The target is a MIP18 family-like domain-containing protein from the Bacteroidota/Chlorobiota group: MAKIDQLNETEQDILEIIKTVPDPEVSVNIVDLGLIYEVDHNEEDKQIHVIMTLSARGCPVGDTILQHVQTVVSNMYPGFHVDVDLVWEPQWTPELITEDGRAQLDGGF

The starting binder is a nanobody, numbered sequentially along its chain: EVQLVESGGRLVRTGGSLRLSCAASGFTFRILIMGWFRQAPGKEREVVAAILVSSTIRWHADFVKGRFTISRDNAKNTVYLQMNSLKPEDTAVYYCAAEDLGRFPDGYTYWGQGTQVTVSS

Co-folded model of the target and the binder:
């Protein structure tokens, strides 16, 4: 499990904001797909750092997803410097998909 | 077609209060973020406040913190800017803007026509 279970109140708000970003290929938000590993908010330094992954290397929409995350967080916190870092460790697995994400994928909606 | 219509701008005295409204219509998708911007003559447009429309998450610029509050009406596609302790420096045209993240992630893509706020000494 990524460190998203240790977020403070502001970092939880940032995660909710990131939840508005869908993966364009499956139309499920990237938080429910388990792609967000960490969110760090530093009020003193005016810094927000998001650590995330993708389901596979070479994902053609990956740059678009990272840009979406940076844009939505920056629009809600315009006084902050927002870094979105792509990591490949720990390797993403389908077990990281949340219960809500799995329901959306299984429902075929 | 998407429309954002601001209202409530007027002349007020220093120290006064004013509430701006922004009504959104014509959306075939859910608006995600709405914001208030302002532009004084000869100056660059600057962000005043933003709100995530589906929640109570909001942000205010430091120069208005404690004086202005962004809010929304859950029953209407309307956001507000409550402006207290107004100063002559707050004189500007105030714009409402909205972001559609689903198709065009360039930030705020929809803008209203603006409403004039004038704060007299």
């Amino acid at each position: 499990m990524a460190k998203i279970d240790q977020l403070n109140e502001t970092e939880q708000d940032i995660l909710e904001i990131i939840k508005t970003v869908p993966d364009p290929e499956v139309s499920v938000n990237i938080v429910d797909l388990g792609l967000i590993y960490e969110v760090d908010h530093n009020e003193e330094d005016k810094q927000i750092h998001v650590i995330m992954t993708l389901s596979a290397r070479g994902c053609p929409v990956g740059d678009t997803i990272l840009q979406h995350v940076q844009t939505v967080v920056s629009n809600m916190y315009p006084g902050f410097h927002v870094d979105v870092d792509l990591v490949w460790e720990p390797q993403w697995t389908p077990e990281l998909i949340t219960e809500d994400g799995r329901a959306q994928l299984d429902g075929g909606f | 077609e998407v429309q954002l219509v601001e209202s409530g701008g007027r002349l007020v005295r220093t120290g006064g209060s004013l509430r701006l409204s922004c009504a959104a219509s014509g959306f075939t998708f859910r608006i995600l973020i709405m914001g208030w911007f302002r532009q004084a003559p000869g100056k660059e447009r600057e962000v005043v406040a933003a709100i995530l429309v589906s929640s109570t998450i909001r942000w205010h610029a430091d120069f208005v913190k404690g004086r202005f509050t962004i809010s929304r009406d859950n029953a209407k596609n309307t956001v507000y800017l409550q402006m207290n302790s107004l100063k002559p420096e707050d004189t500007a045209v105030y714009y409402c803007a909205a972001e559609d993240l689903g198709r065009f992630p360039d930030g705020y893509t929809y803008w209203g026509q603006g409403t004039q706020v004038t704060v007299s000494s």

All structures and outcomes here are computed predictions, and real binding may differ.

Would you keep the I51V+I57N+P105D candidate or drop it?

Drop it; predicted binding suffers. In the starting binder, Ile57 of CDR2 rests against Asp13, Glu16 and Ile17 on a target helix, while Ile51 and Pro105 only graze the target. The candidate has no reliable modelled pose. Making position 57 polar is a plausible cause, but the three swaps can't be separated.

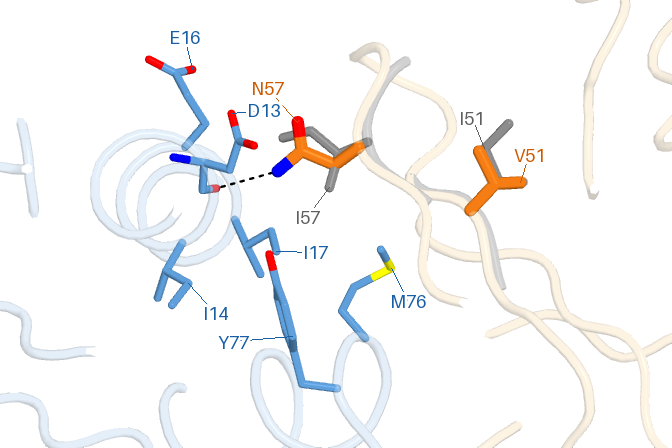
I57N and I51V near target Asp13, Glu16, Ile17 and Met76, with old side chains gray, new ones orange and target residues blue. Only one of the repeated predictions is pictured each time, with dashes for its possible hydrogen bonds; the text goes by what most predictions agree on, which may be fewer bonds.

Hypothetically, would Y108F make this binder worse at binding the target or better?

Worse, the prediction says. The binder's Tyr108, in CDR3, hydrogen-bonds to the backbone of target Asn75. Phenylalanine keeps the ring but lacks the hydroxyl, and the binder's placement becomes uncertain, suggesting that this bond helps anchor it.

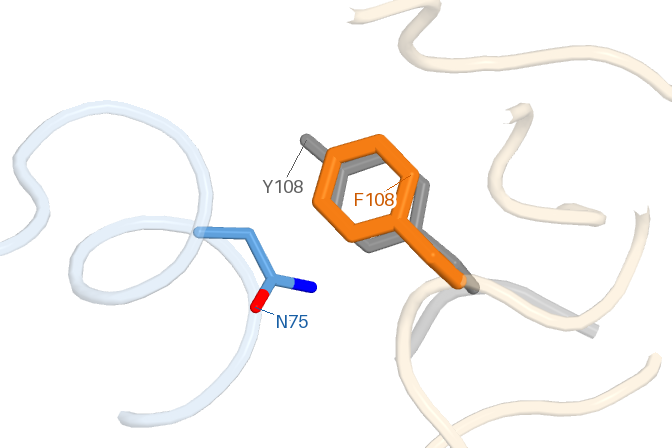
Y108F beside target Asn75.

How's binding affected by I57H?

Very negatively, in the prediction. Histidine puts a polar ring where the binder's isoleucine meets target Asp13, Glu16 and Ile17, and no convincing pose emerges. Despite its two acids, this patch may mainly offer a nonpolar surface, formed by Ile17 and the acids' carbon stems.

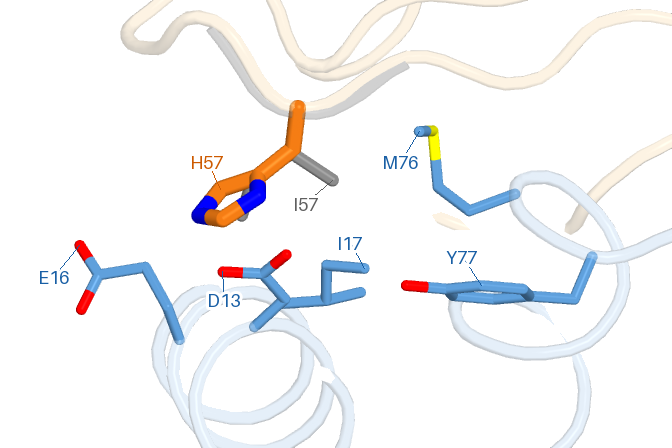
I57H overlaid on the earlier design's pose, near target Asp13, Glu16 and Ile17.

Does the E99F candidate enhance binding to the target?

Yes, it enhances predicted binding and becomes the best design so far. The binder's Glu99, in CDR3, touches and hydrogen-bonds to target Asn75. Phenylalanine gives up that bond but lies against both Thr71 and Asn75, a helical turn apart. Covering more of the helix apparently outweighs the lost bond.

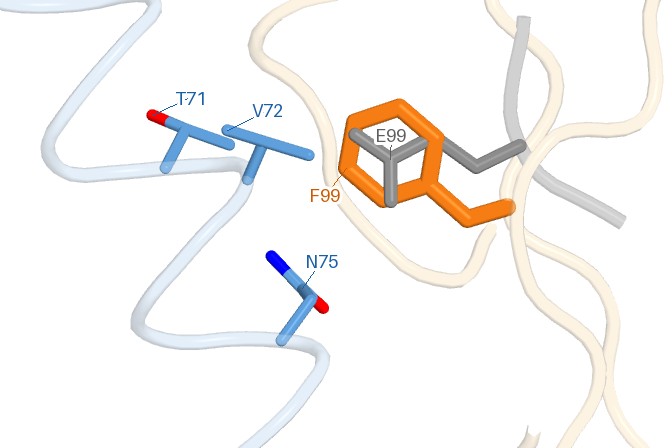
E99F beside target Thr71, Val72 and Asn75.

What change in predicted affinity results from R58Y?

Predicted affinity falls relative to the E99F design. Either side chain at binder position 58 only brushes target Met76, but elsewhere the binder's Leu32 loses target Thr20 and its Ile33 loses target Asn75. The harm seems indirect, perhaps through a shift in how CDR1 sits.

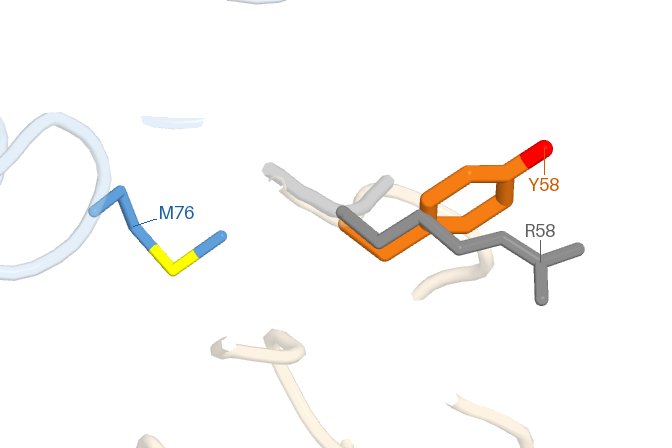
R58Y beside target Met76.

Would you keep or drop the I57K candidate?

Drop it; predicted binding suffers badly. Lysine might look like a partner for target Asp13 and Glu16, yet the binder no longer settles into a dependable pose. Isoleucine's compact fit against those residues and Ile17 probably matters more than an opposite charge.

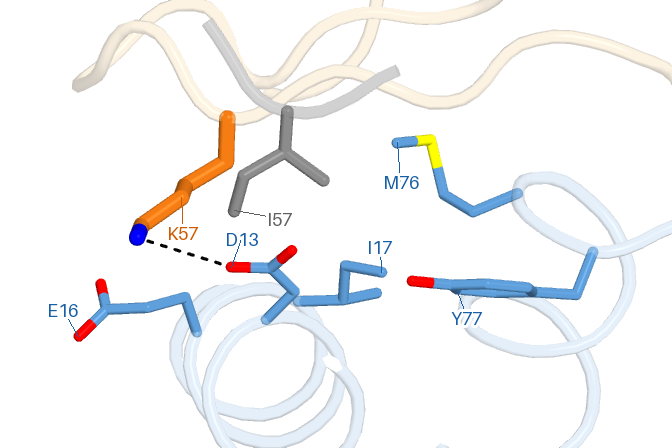
I57K near target Asp13, Glu16 and Ile17.

Would Y108Q be expected to make binding worse or better?

Worse. The binder's Tyr108 leans on target Asn75 and bonds to its backbone, whereas glutamine finds no lasting contact. Binder Ile31 replaces Leu32 against target Thr20, and binder Phe99 loses target Thr71. Binder Leu101 gains a backbone hydrogen bond with target His68 and contact with Val72, but apparently too little to compensate.

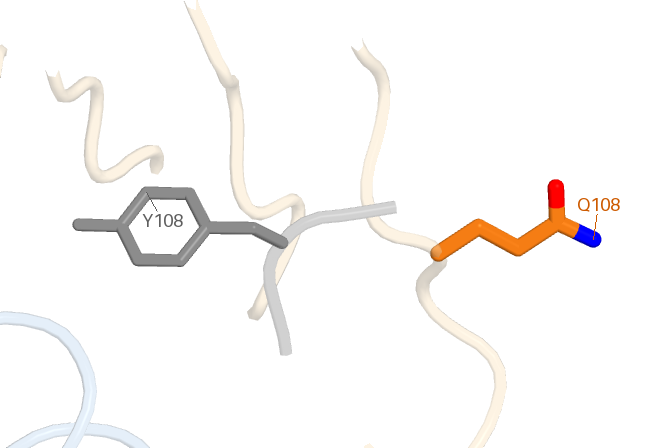
Y108Q, with the old binder overlaid on the new pose.

How's predicted binding affected by I57K+F99H+G107Y?

Very negatively. The swaps replace the binder's Ile57 and Phe99, each seated on a target helix, and add bulk at Gly107, which skims target Asn75. No trustworthy pose remains. I57K is very damaging alone, so this says little about the other two.

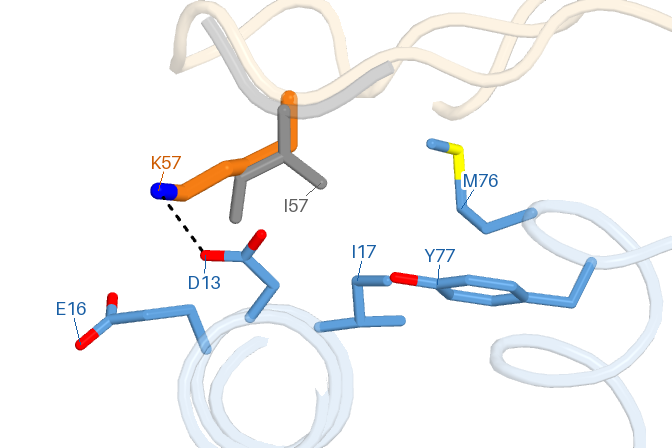
I57K, one of this candidate's swaps, near target Asp13, Glu16 and Ile17.

Does I33W enhance binding to the target?

No, it greatly reduces predicted binding. The binder's Ile33, in CDR1, nestles against target Asn75 and Met76. With tryptophan the complex can't be modelled with confidence, probably because the large double ring lacks room there.

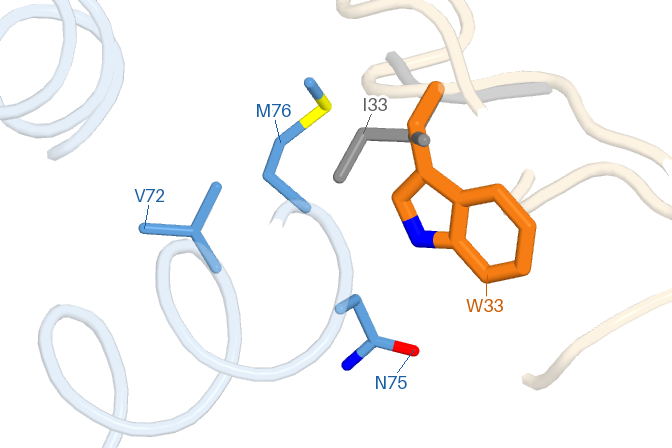
I33W overlaid on the earlier design's pose, near target Val72, Asn75 and Met76.

What happens to predicted affinity with L52D+G107Y+Y108N?

It falls sharply, and no clear pose survives. The binder's Leu52, in CDR2, contacts target Ile17, Thr20 and Met76, a largely nonpolar patch that is unlikely to welcome aspartate. The binder also loses the tyrosine that reaches target Asn75 and gains bulk at neighbouring position 107. Any of these could contribute.

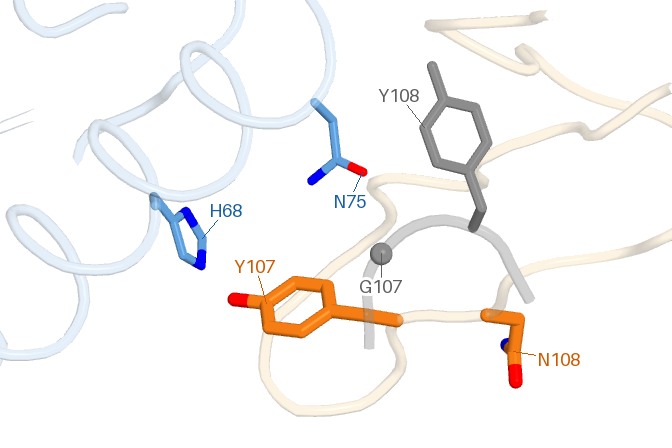
G107Y and Y108N overlaid on the earlier design's pose, near target His68 and Asn75.

Is R58Y+F99Y+P105G one to keep or to drop?

Drop it; predicted binding suffers heavily, and the pose is uncertain. R58Y already hurts alone. F99Y adds a hydroxyl to the ring lying on target Thr71 and Asn75, and P105G may loosen CDR3 where it grazes target Gln67 and Thr71. How the loss divides among them is unknown.

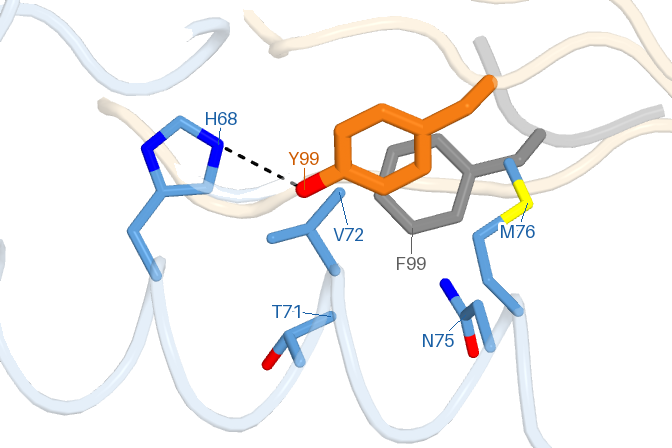
F99Y near target Thr71, Val72 and Asn75.

Hypothetically, would L52F+G107D+Y108T make this a worse binder or a better one?

Much worse, as modelled, with no settled pose. A ring replaces the binder's Leu52 against target Ile17, Thr20 and Met76, and a charge arrives at binder position 107, beside target Asn75. Threonine is probably too short to make Tyr108's bond to that residue. Losing the tyrosine hurts in single swaps, so it is a likely contributor, but the effects of L52F and G107D aren't isolated.

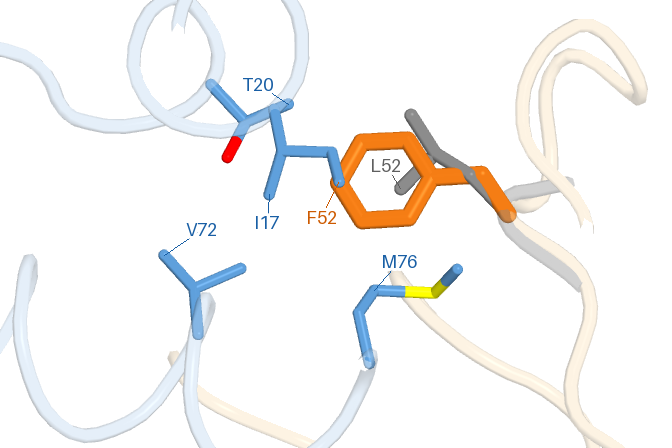
L52F overlaid on the earlier design's pose, near target Ile17, Thr20, Val72 and Met76.

How's binding affected by L32F?

Very negatively, according to the prediction. The binder's Leu32, in CDR1, bridges target Thr20 and Val72 in the best design so far, and phenylalanine leaves no reliable placement. A larger, rigid ring may not fit where the branched leucine does.

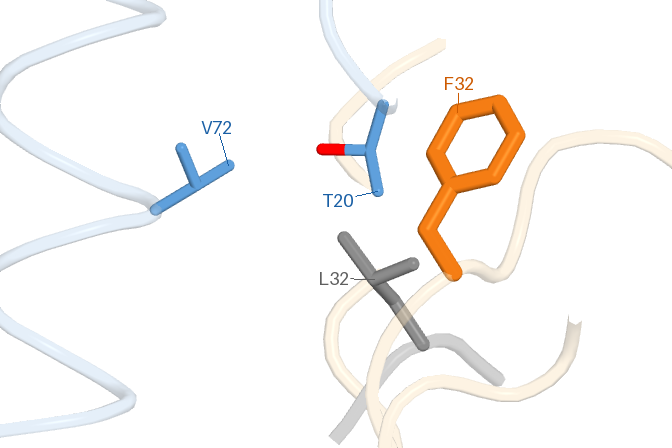
L32F beside target Thr20 and Val72.

Does the I57H+W59F+P105L candidate enhance binding?

No, it greatly reduces predicted binding and yields no dependable pose. The binder's Trp59 lies against Tyr77 and Pro78 in a target loop, and phenylalanine would offer them less surface. Binder Pro105 has only glancing contacts. Since I57H alone causes a large loss in the starting binder, neither companion swap can be judged.

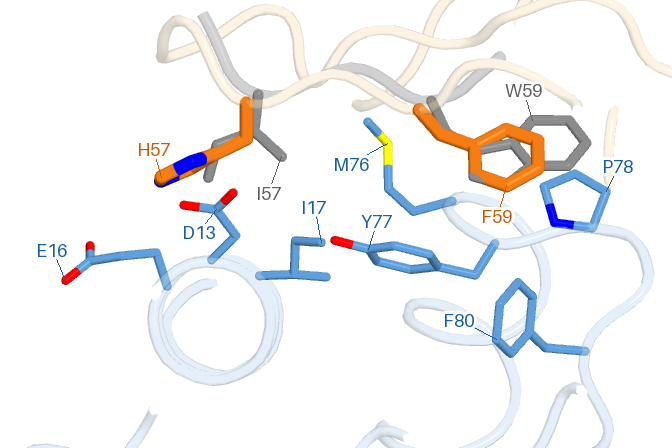
I57H and W59F near target Asp13, Glu16, Ile17, Tyr77 and Pro78.

How does predicted affinity change with I57A+F99S+F104L?

It falls. All three binder side chains shrink, and so do their contacts. Ala57 keeps target Asp13 but loses Glu16 and Ile17. Binder Ser99 loses target Thr71 and hardly reaches Asn75. Where binder Phe104 covers target Gln67, His68 and Thr71, leucine just brushes Thr71. The combined loss of packing likely explains the result.

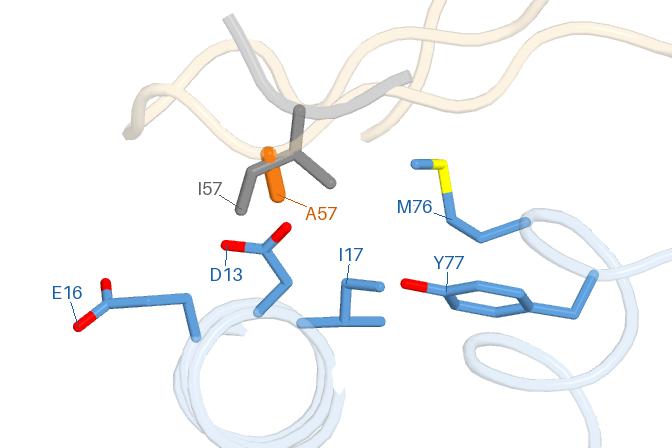
I57A near target Asp13, Glu16 and Ile17.

Would you keep the L52Y candidate or drop it?

Keep it; predicted binding improves, and L52Y joins E99F in the best design so far. The binder's Tyr52 keeps leucine's contacts with target Ile17 and Thr20 but gives up Met76. A broad ring may sit better along that helix, though the contacts alone don't explain the gain.

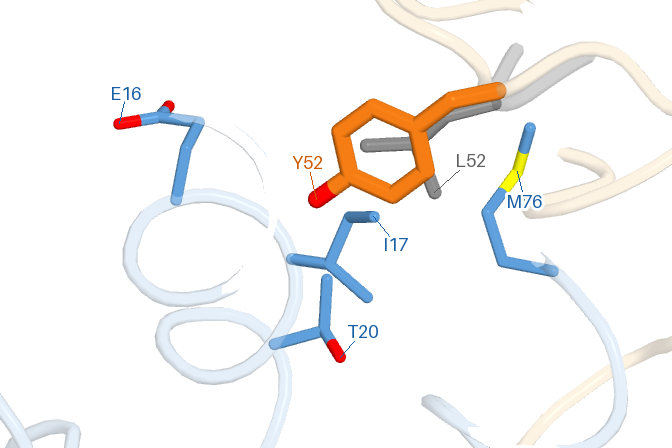
L52Y near target Glu16, Ile17, Thr20 and Met76.

Would I31N+T56G+R58T be expected to make binding worse or better?

Much better, in the prediction, and all three swaps are carried forward. Binder positions 31 and 56 have no persistent target contact before or after, and 58 still only grazes target Met76. Elsewhere, binder Pro105 replaces Phe104 against target His68, and binder Leu32 leaves target Thr20. The loops may settle more favorably, but the contacts give no clear reason, and no single swap can be credited.

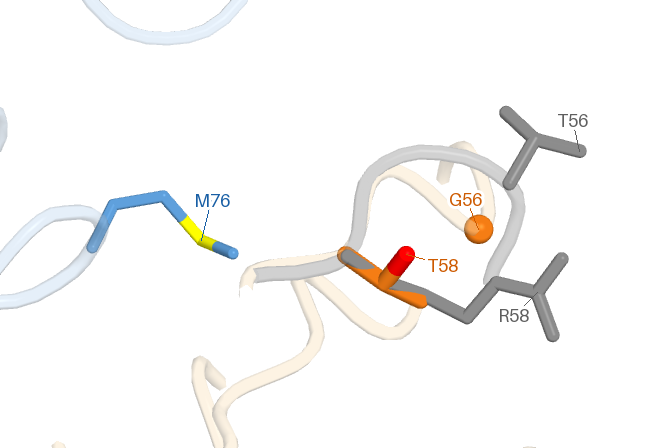
R58T and T56G, shown with target Met76.

Which design comes out best overall?

The one carrying I31N+L52Y+T56G+R58T+E99F, which has a confidently modelled interface and is predicted to bind far better than the start: EVQLVESGGRLVRTGGSLRLSCAASGFTFRNLIMGWFRQAPGKEREVVAAIYVSSGITWHADFVKGRFTISRDNAKNTVYLQMNSLKPEDTAVYYCAAFDLGRFPDGYTYWGQGTQVTVSS

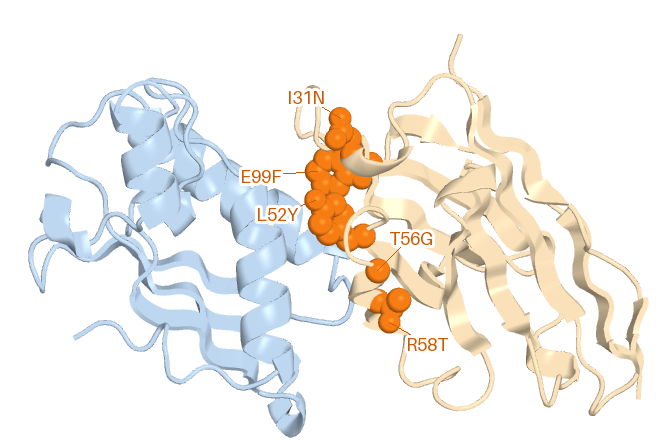
The whole final complex, with the target pale blue, the binder pale orange and side chains that differ from the start as orange spheres.

What does this target want from a binder?

The predictions favor nonpolar and aromatic side chains along its helices: binder Ile57 against target Asp13 and Glu16, Tyr52 against Ile17 and Thr20, Phe99 across Thr71, Val72 and Asn75, Ile33 on Met76, Leu101 on Thr20 and Val72, and Pro105 on His68. They also favor tyrosine at binder position 108, probably for its hydrogen bond to the backbone of target Asn75.

In the final model, binder Trp59 and Val47 cover the target loop around Pro78. Binder Asp62 and Lys65 form salt bridges with target Lys46 and Glu43 respectively, though each also sits near a like charge.

The predictions argue against histidine or lysine at binder position 57, bulky rings at 32, 33 and 58, replacing Tyr108, and shrinking several packing side chains at once.